# Substitutions in a minibinder against Q56419

The target was the protein with UniProt accession Q56419.

Target sequence: MEGRTLEEVQEEVFKRHGVLVPKKELEDLAKALEEAGLLLTEKVEARLKEEEEKLKRERPMRLAGLSYPEGEREARAFLEAFRASYPGEGEEARVLLMPHLEPSRVPEVYGAALAALEKTPPPERIYLVGVAHRPLKEKAAALPVPFQTPFGPALPDLPALQALDALLPFELFNTPLAFREEHSLELPLFFLKGRFPEARVLPLLVARRSPELGEALKVVLRDFPGLLVLAVDLSHVGPRFGDTPLTRTLAEEARRRDLGFLERLAEGEPEAALAFLGANPTRIDGVEVVASLLPLLRERKGKVLAHRLDLEAPTLSAVGAGTLVL

Starting minibinder sequence: SPIEEAKRLIEEAIRLAQEGREEELLEKLKEAIKILIENGASPEEVAEIAFRLAMEFVRRGAPPELILRLIKEVARAAEEAGASRETVWRIAIEAYERIREEVG

This is the structural model for those sequences.
């Protein structure tokens, strides 16, 4: 209907159905459809406003009973089972890279993160940096409210969040609705809160490379020390991601790409890690996060604790996940 | 001259800060920053305004969150006056560092 005159619509109906609909009836129908569309739009907008107002007070669990248990006792048993799936020892982390992929698909990768946390002194606060899966009004955002977990609320570090906001050329608290279903924060947070129940959290999302975020975080971390967590997945390959079906060769290439990237990060060379990805850095989920946080990653040496390329046989696709300590 | 008017507005803002008149201070601050940005002031020069005002708030026992808000308001005023995002970012960093060095 858009881009057509009522006369053109009338002629098309007559050609197809042999019925001449009076112009007034078409005008009445168009008006009724417009009014119905406006009313639907108003209902959707009102509901979104209600959700936004709720998110200004707290962020509820969305994945309890789906990705992790809802009850605290079962949640603690869940953590211990994941730790047991990684037989190695961790290392102390000042920066931890961990996945946000469905935990049951990469249990030993999350177990390696738990092993690192065992070696890490309890921080006063955790800078949790995830990947925005919904658009943000700016390059990055935060939500300065409690995030609910089976272990109780993860409280925001308001002084550190306010300092971060003050050091950015844009408003940090800009897109509450983007946090509503953001699993890249919720899934890692479950593990982090379970291990550090007293730590406050800075829940951050990156949508696009923001050098300003990295420079501001360098200053804030100096004055508000804590654990920096990059909650990112690695290679995304196969038809689910717009690529050709996964082959054994392509899977081996993805593993080498993931490990080459992680190893260069472990050498304290984040620019080299990004350059190693070649012309197609968008095949790794955390690229925008790493590219934003360069000042925090330079010259930090560490170790890759775990990696898995999780194969999705039904879709001929795969997602890489890793655990890196710096 | 525009520079002399900006200096006058800054001194008035400092007097308002000494008196705790925050709303009137913000009006003078925005006007002064606009003049400075339009006349090519460096990020360091704009950050000095935030520093001077912050010292008055510190003397009055203002909580840290008010000092951080002052930095943001200076940066926001510069943005509203047409400063680039890089300039706004530099102002905020310089102001924060100056204030932290003096206060701890």
């Amino acid at each position: 209907m858009e881009g057509r005159t009522l006369e053109e619509v009338q002629e098309e109906v007559f050609k197809r159905h042999g019925v001449l609909v009076p112009k007034k009836e078409l005008e009445d129908l168009a008006k009724a459809l417009e009014e119905a569309g406006l009313l639907l739009t108003e209902k959707v907008e009102a509901r979104l406003k209600e959700e936004e107002e709720k998110l200004k007070r707290e962020r509820p669990m969305r994945l309890a009973g789906l990705s992790y248990p809802e009850g605290e006792r079962e949640a603690r048993a869940f953590l211990e089972a994941f730790r047991a799936s990684y037989p190695g020892e961790g290392e102390e982390a000042r920066v931890l890279l961990m996945p946000h992929l469905e935990p049951s698909r990469v249990p030993e990768v999350y177990g390696a993160a738990l092993a690192a946390l065992e070696k890490t002194p309890p921080p006063e606060r955790i800078y949790l940096v995830g990947v925005a899966h919904r658009p943000l009004k700016e390059k990055a955002a935060a939500l300065p409210v409690p995030f609910q977990t089976p272990f109780g609320p993860a409280l925001p570090d308001l002084p550190a969040l306010q300092a971060l906001d003050a050091l950015l050329p844009f408003e940090l608290f800009n897109t509450p609705l983007a946090f509503r279903e953001e699993h890249s924060l919720e899934l890692p947070l479950f593990f982090l809160k379970g291990r550090f129940p007293e730590a406050r959290v800075l829940p951050l999302l990156v949508a696009r490379r923001s050098p300003e975020l990295g420079e501001a975080l360098k200053v804030v971390l100096r004055d508000f020390p804590g654990l920096l967590v990059l909650a990112v997945d690695l290679s995304h390959v196969g038809p689910r991601f717009g690529d050709t079906p996964l082959t054994r060769t392509l899977a081996e290439e993805a593993r080498r790409r993931d490990l080459g990237f992680l190893e260069r990060l472990a050498e304290g060379e984040p620019e080299a890690a990004l350059a190693f990805l070649g012309a197609n850095p968008t095949r790794i989920d955390g690229v925008e996060v790493v590219a934003s946080l360069l000042p925090l990653l330079r010259e930090r040496k560490g170790k890759v604790l775990a990696h898995r390329l999780d194969l999705e046989a039904p879709t001929l696709s795969a997602v890489g996940a890793g655990t890196l300590v710096l | 001259s525009p520079i002399e008017e900006a200096k006058r507005l800054i001194e008035e803002a400092i007097r308002l800060a000494q008196e705790g008149r925050e709303e009137e201070l913000l009006e003078k601050l925005k006007e002064a920053i606009k003049i400075l940005i339009e006349n090519g002031a460096s990020p360091e020069e704009v950050a000095e305004i935030a520093f001077r005002l912050a010292m008055e708030f510190v003397r009055r026992g203002a909580p840290p969150e008010l000092i951080l808000r002052l930095i943001k308001e200076v940066a926001r005023a510069a943005e509203e006056a047409g400063a680039s995002r890089e300039t706004v970012w530099r102002i905020a960093i310089e102001a924060y560092e100056r204030i932290r060095e003096e206060v701890g």

All structures and changes in binding described here were predicted by computation, and none was measured.

## Mutant 1: W89L

Substituting leucine for W89, in helix 5 of the binder, left the modelled interface about as good as before. The tryptophan had rested against the target's P169 and E215, whereas the leucine mutant could not be placed on the target with confidence, so its contacts were unknown. That such a large ring could be removed at no apparent cost suggested that it had contributed little. The starting design remained the parent sequence, the one on which the next mutant was built.

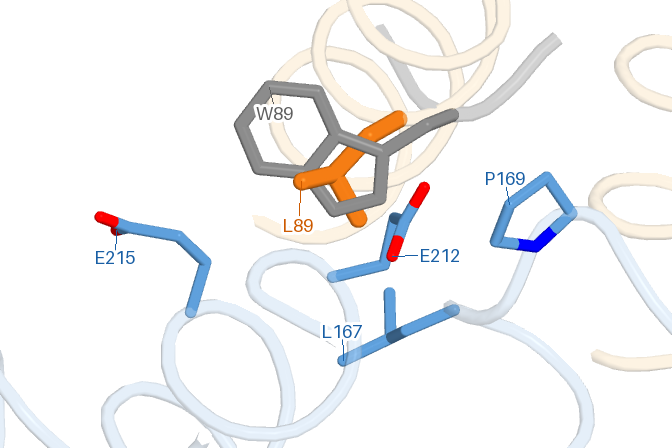
Close-up of W89L, with the old side chain in gray, the new one in orange and target residues L167, P169, E212 and E215 in blue. These views use one predicted model apiece and draw its polar contacts as dashes; the text goes by what most predictions agree on, which may be fewer bonds.

## Mutant 2: R76K and E79F

The calculation disfavored the pair R76K and E79F, both in helix 4. In the parent, binder R76 formed a salt bridge with target E171, and binder E79 only grazed target P169. Lysine kept the positive charge but offered less reach and fewer hydrogen bond donors, while phenylalanine replaced an acid with a bulky nonpolar ring. The mutant's position on the target was uncertain, and neither substitution could be blamed individually. Both were dropped.

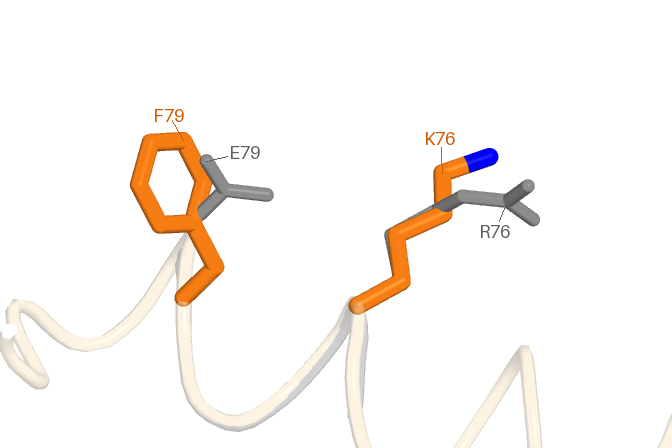
Close-up of R76K and E79F, with the parent binder overlaid on the mutant's pose and no target residue near enough to be drawn.

## Mutant 3: K72N and A92F

With K72N in helix 4 and A92F in helix 5, the modelled interface deteriorated. Binder K72 had donated hydrogen bonds to the target backbone at D165, L168 and F170, lain against D165 and A166, and formed a salt bridge with D165. The binder's small A92 had sat against target L167.

No reliable arrangement emerged for the mutant. A short, neutral asparagine probably could not replace the lysine's network, and a phenylalanine may have been too large for the space beside target L167. Either could have explained the loss, and the parent sequence was retained.

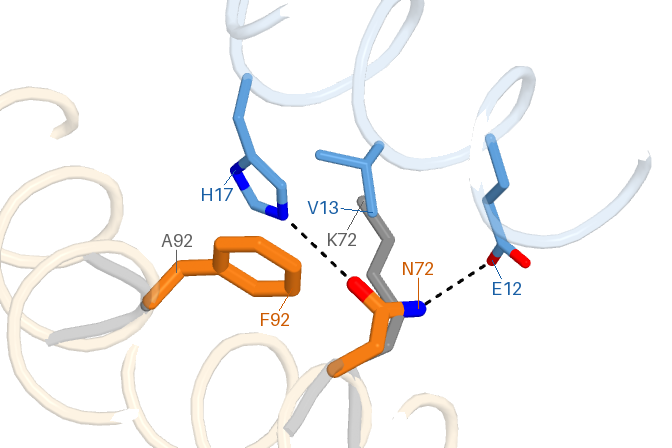
Close-up of K72N and A92F, with the parent binder overlaid on the mutant's pose and target residues E12, V13 and H17 drawn.

## Mutant 4: R76Y and W89Q

The combination of R76Y and W89Q was strongly favored by the calculation. At binder position 76, tyrosine gave up the salt bridge with target E171 but lay against that residue and hydrogen bonded to both its side chain and its backbone. At position 89, glutamine kept the contact with target P169, exchanged E215 for E212, and added hydrogen bonds to the target backbone at L167 and E212.

A glutamine amide can both donate and accept hydrogen bonds, which plausibly suited these accessible backbone groups better than a large indole. This mutant alone could not divide the credit between the substitutions. Both entered the parent sequence.

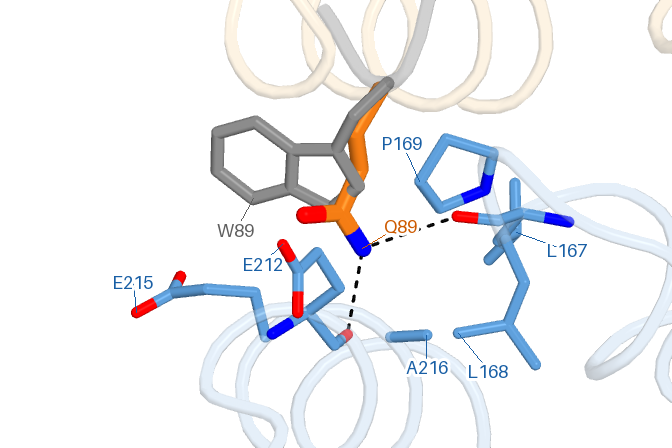
Close-up of W89Q with target residues L167, L168, P169, E212, E215 and A216.

## Mutant 5: I71V and Y76P

Introducing I71V and Y76P into helix 4 made the modelled interface deteriorate sharply. Binder I71 had brushed target A166, and valine made similarly faint contact with A166 and L167. Proline, however, kept none of the tyrosine's interactions with target E171. Packing was also lost elsewhere, between binder L68 and target A166 and between binder I93 and target L167.

Proline lacks the backbone NH needed for helical hydrogen bonding, so a disturbed helix 4 was a reasonable explanation, although a cost from I71V could not be excluded. Neither substitution was kept.

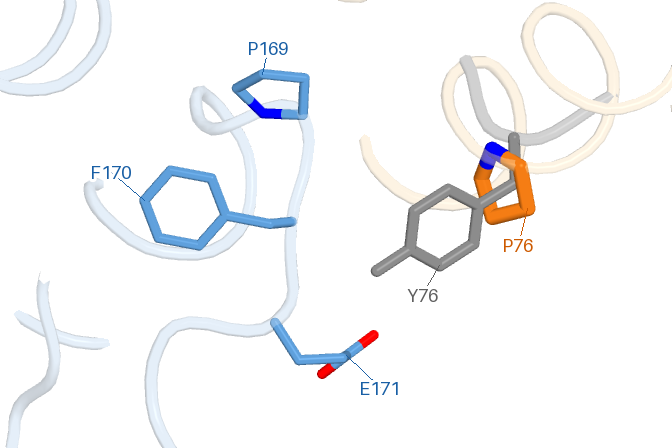
Close-up of Y76P with target residues P169, F170 and E171.

## Mutant 6: R85W and Q89E

R85W and Q89E, both in helix 5, were heavily disfavored by the calculation. Binder R85 had formed a salt bridge with target E138 and leaned on P169, while binder Q89 had supplied hydrogen bonds to the target backbone.

The mutant had no dependable placement, so any explanation rested on chemistry. Tryptophan could not preserve the salt bridge. Glutamate, though shaped like glutamine, could not donate hydrogen bonds to backbone carbonyls and would have brought negative charge close to target E212. The parent sequence stayed as it was.

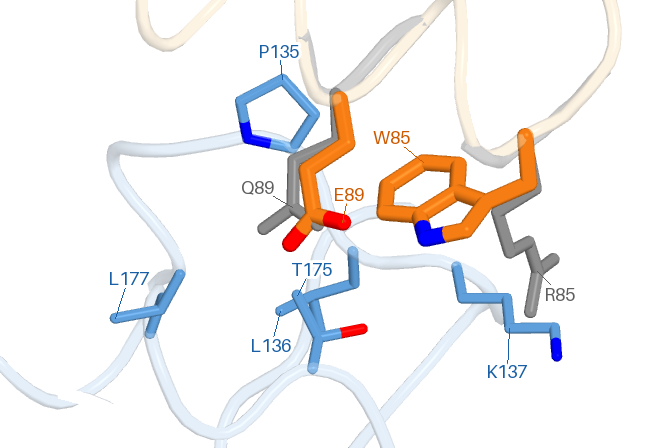
Close-up of R85W and Q89E, with the parent binder overlaid on the mutant's pose and target residues P135, L136, K137, T175 and L177 drawn.

## Mutant 7: Y76R and S84D

The modelled interface improved slightly with Y76R and S84D. The restored arginine traded the tyrosine's hydrogen bonds and packing for the original salt bridge with target E171. Binder position 84, in a loop, made no persistent contact with the target as either serine or aspartate.

Both substitutions were carried forward, so the parent sequence now differed from the start only by W89Q and S84D. Tyrosine was evidently not needed to maintain the large gain of mutant 4, which pointed to Q89 as its likelier source.

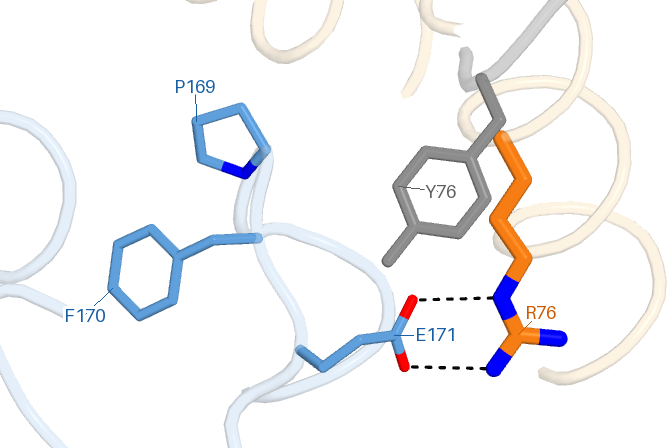
Close-up of Y76R with target residues P169, F170 and E171.

## Mutant 8: E56A and D84S

Pairing E56A in helix 3 with the reversion D84S was disfavored by the calculation. Neither binder position engaged the target consistently, before or after, so the contacts did not explain the result. Each substitution removed a negative charge, and an indirect effect on the binder's own structure or electrostatics was possible. The parent sequence kept E56 and D84.

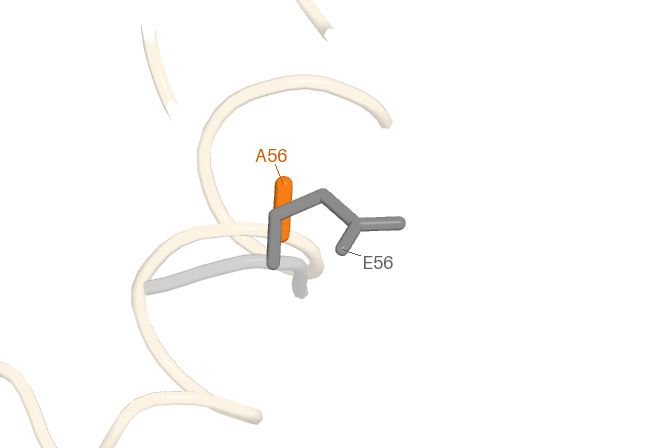
Close-up of E56A, with no target residue close enough to be shown.

## Mutant 9: E80A

The single substitution E80A made no appreciable difference to the calculation. This binder position lay in helix 4, along with K72 and R76, but neither glutamate nor alanine held a lasting contact with the target. Alanine is well suited to helices and probably preserved the local structure. The substitution was not adopted.

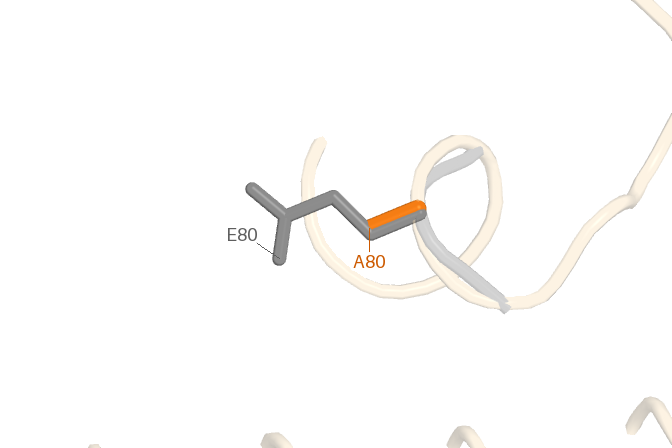
Close-up of E80A, with no target residue within drawing range.

## Mutant 10: K72R

When K72R was made alone, the modelled interface deteriorated. Arginine retained the hydrogen bonds to the target backbone at D165, L168 and F170, as well as the packing and salt bridge with D165. It even gained packing and a salt bridge with target E171, while losing contact with A166.

The contacts therefore did not readily account for the decline. Lysine's compact ammonium group may have fitted the cluster of backbone carbonyls better than a broad, flat guanidinium, and target E171 already had a partner in binder R76. An additional salt bridge was no guarantee of better predicted binding, and K72 stayed in the parent sequence.

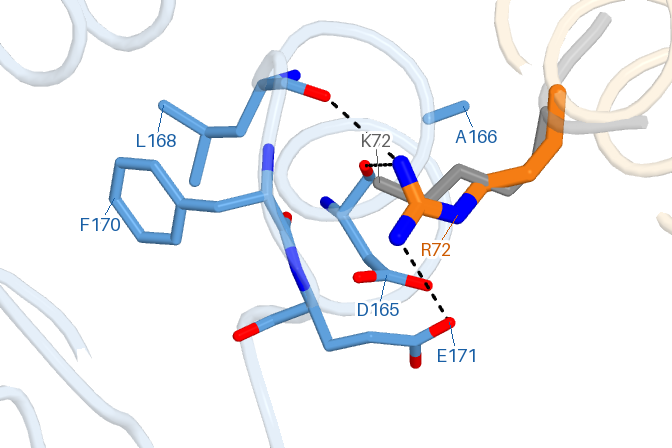
Close-up of K72R with target residues D165, A166, L168, F170 and E171.

## Mutant 11: E22L, I49M and A75G

The calculation favored the triple substitution E22L, I49M and A75G, in helices 2, 3 and 4 respectively. None of these binder positions touched the target steadily in either form. The visible change lay elsewhere, as binder I71 now settled against target A166.

A small adjustment within the helical bundle might have brought helix 4 into a closer fit, but this was an inference, and no one substitution could be credited. All three passed into the parent sequence.

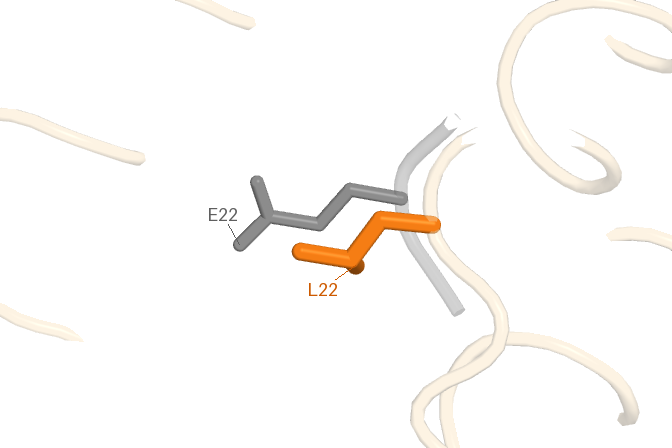
Close-up of E22L, with no target residue near enough to appear.

## Mutant 12: R85V, Y96R and R100N

A large deterioration of the modelled interface followed R85V, Y96R and R100N, all in helix 5. In the parent, binder R85 paired with target E138 and rested on P169. Binder Y96 lay against target L167, V219 and D223 and hydrogen bonded to D223. Binder R100 also formed a salt bridge with D223, despite touching the target's similarly charged R222.

The mutant could not be positioned with any certainty. It lacked the charges for both salt bridges and had a charged side chain where a ring had covered hydrophobic residues, so several losses may have added up. It was discarded.

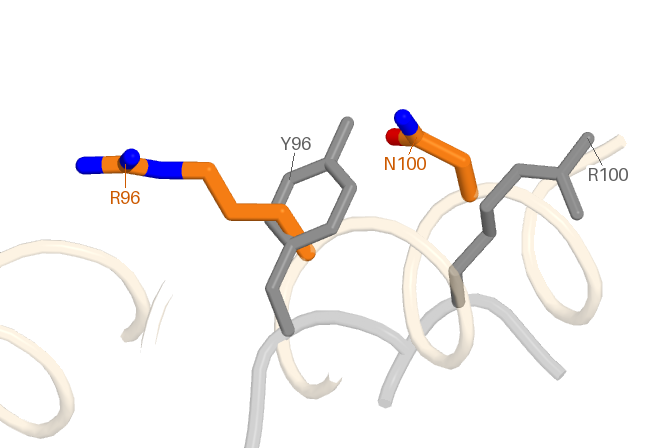
Close-up of Y96R and R100N, with the parent binder overlaid on the mutant's pose and no target residue close enough to be drawn.

## Mutant 13: D84S

On its own, D84S was neither favored nor disfavored by the calculation. The binder loop residue again had no stable contact with the target in either form. This suggested that E56A had caused the decline in mutant 8, and Y76R the slight gain in mutant 7, although the parent sequence had changed since those comparisons. D84 was retained.

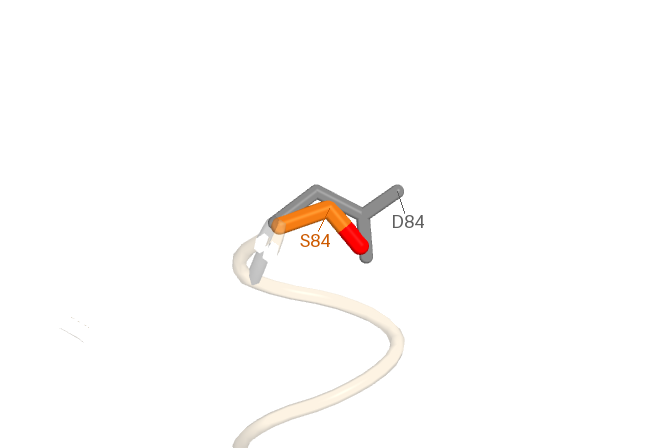
Close-up of D84S, with no target residue near enough to be shown.

## Mutant 14: E65N

E65N, in helix 4, left the quality of the modelled interface essentially unchanged. Binder E65 had made a backbone hydrogen bond with target Q162 and also rested against it. The shorter asparagine kept the hydrogen bond and lost the packing, which therefore seemed to matter little. The parent sequence kept E65.

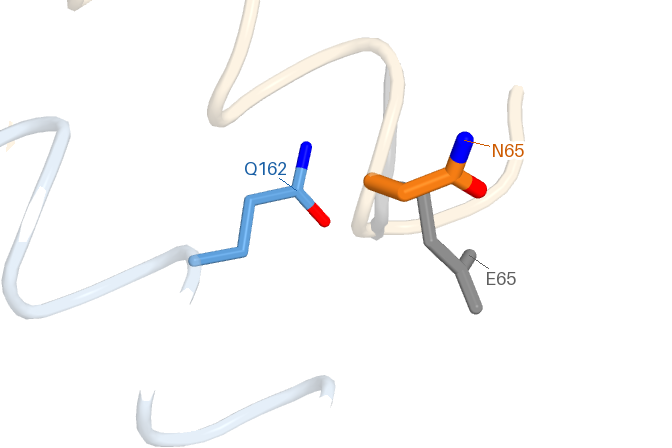
Close-up of E65N with target residue Q162.

## The resulting design and its interface

The best design overall was mutant 11, which carried E22L, I49M, A75G, S84D and W89Q relative to the start. Its interface was predicted with confidence and was strongly favored over the starting one.

Final sequence: SPIEEAKRLIEEAIRLAQEGRLEELLEKLKEAIKILIENGASPEEVAEMAFRLAMEFVRRGAPPELILRLIKEVGRAAEEAGADRETVQRIAIEAYERIREEVG

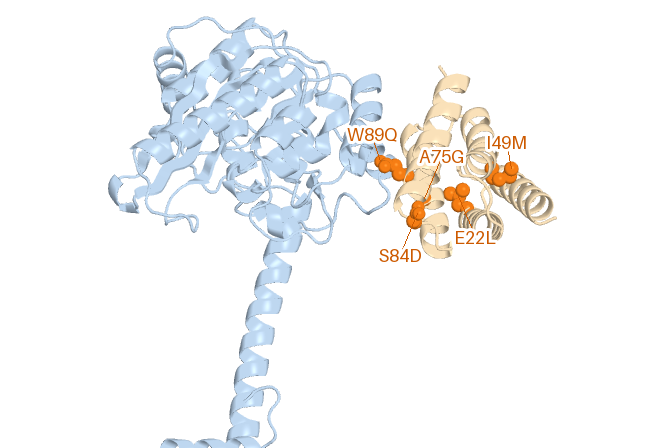
The whole final complex, with the target in pale blue, the binder in pale orange and the side chains that differ from the start as orange spheres.

The predictions favored a binder that covered a small nonpolar patch on the target and paired with the charges around it. On helix 4, L68 and I71 covered target A166, with L68 also reaching Q162 and A163. On helix 5, V88 met target P169, while A92, I93 and the aromatic Y96 gathered around target L167. Binder R76, R85 and R100 paired with target E171, E138 and D223 respectively, and binder E97 with target R222. These roles were read from the modelled contacts, as none of those positions was varied alone, and position 76 also accommodated tyrosine.

The clearest preferences were for side chains that hydrogen bonded to the target's backbone: lysine at binder position 72, where even arginine was disfavored, and, by inference across several mutants, glutamine at 89. Substitutions at binder positions 65, 80 and 84 made little difference. With the caution that these changes were tested only in combinations, the predictions argued against proline at 76, an acid at 89, a bulky ring at 92, the loss of E56, and stripping helix 5 of Y96 and the arginines that met the target's acidic residues.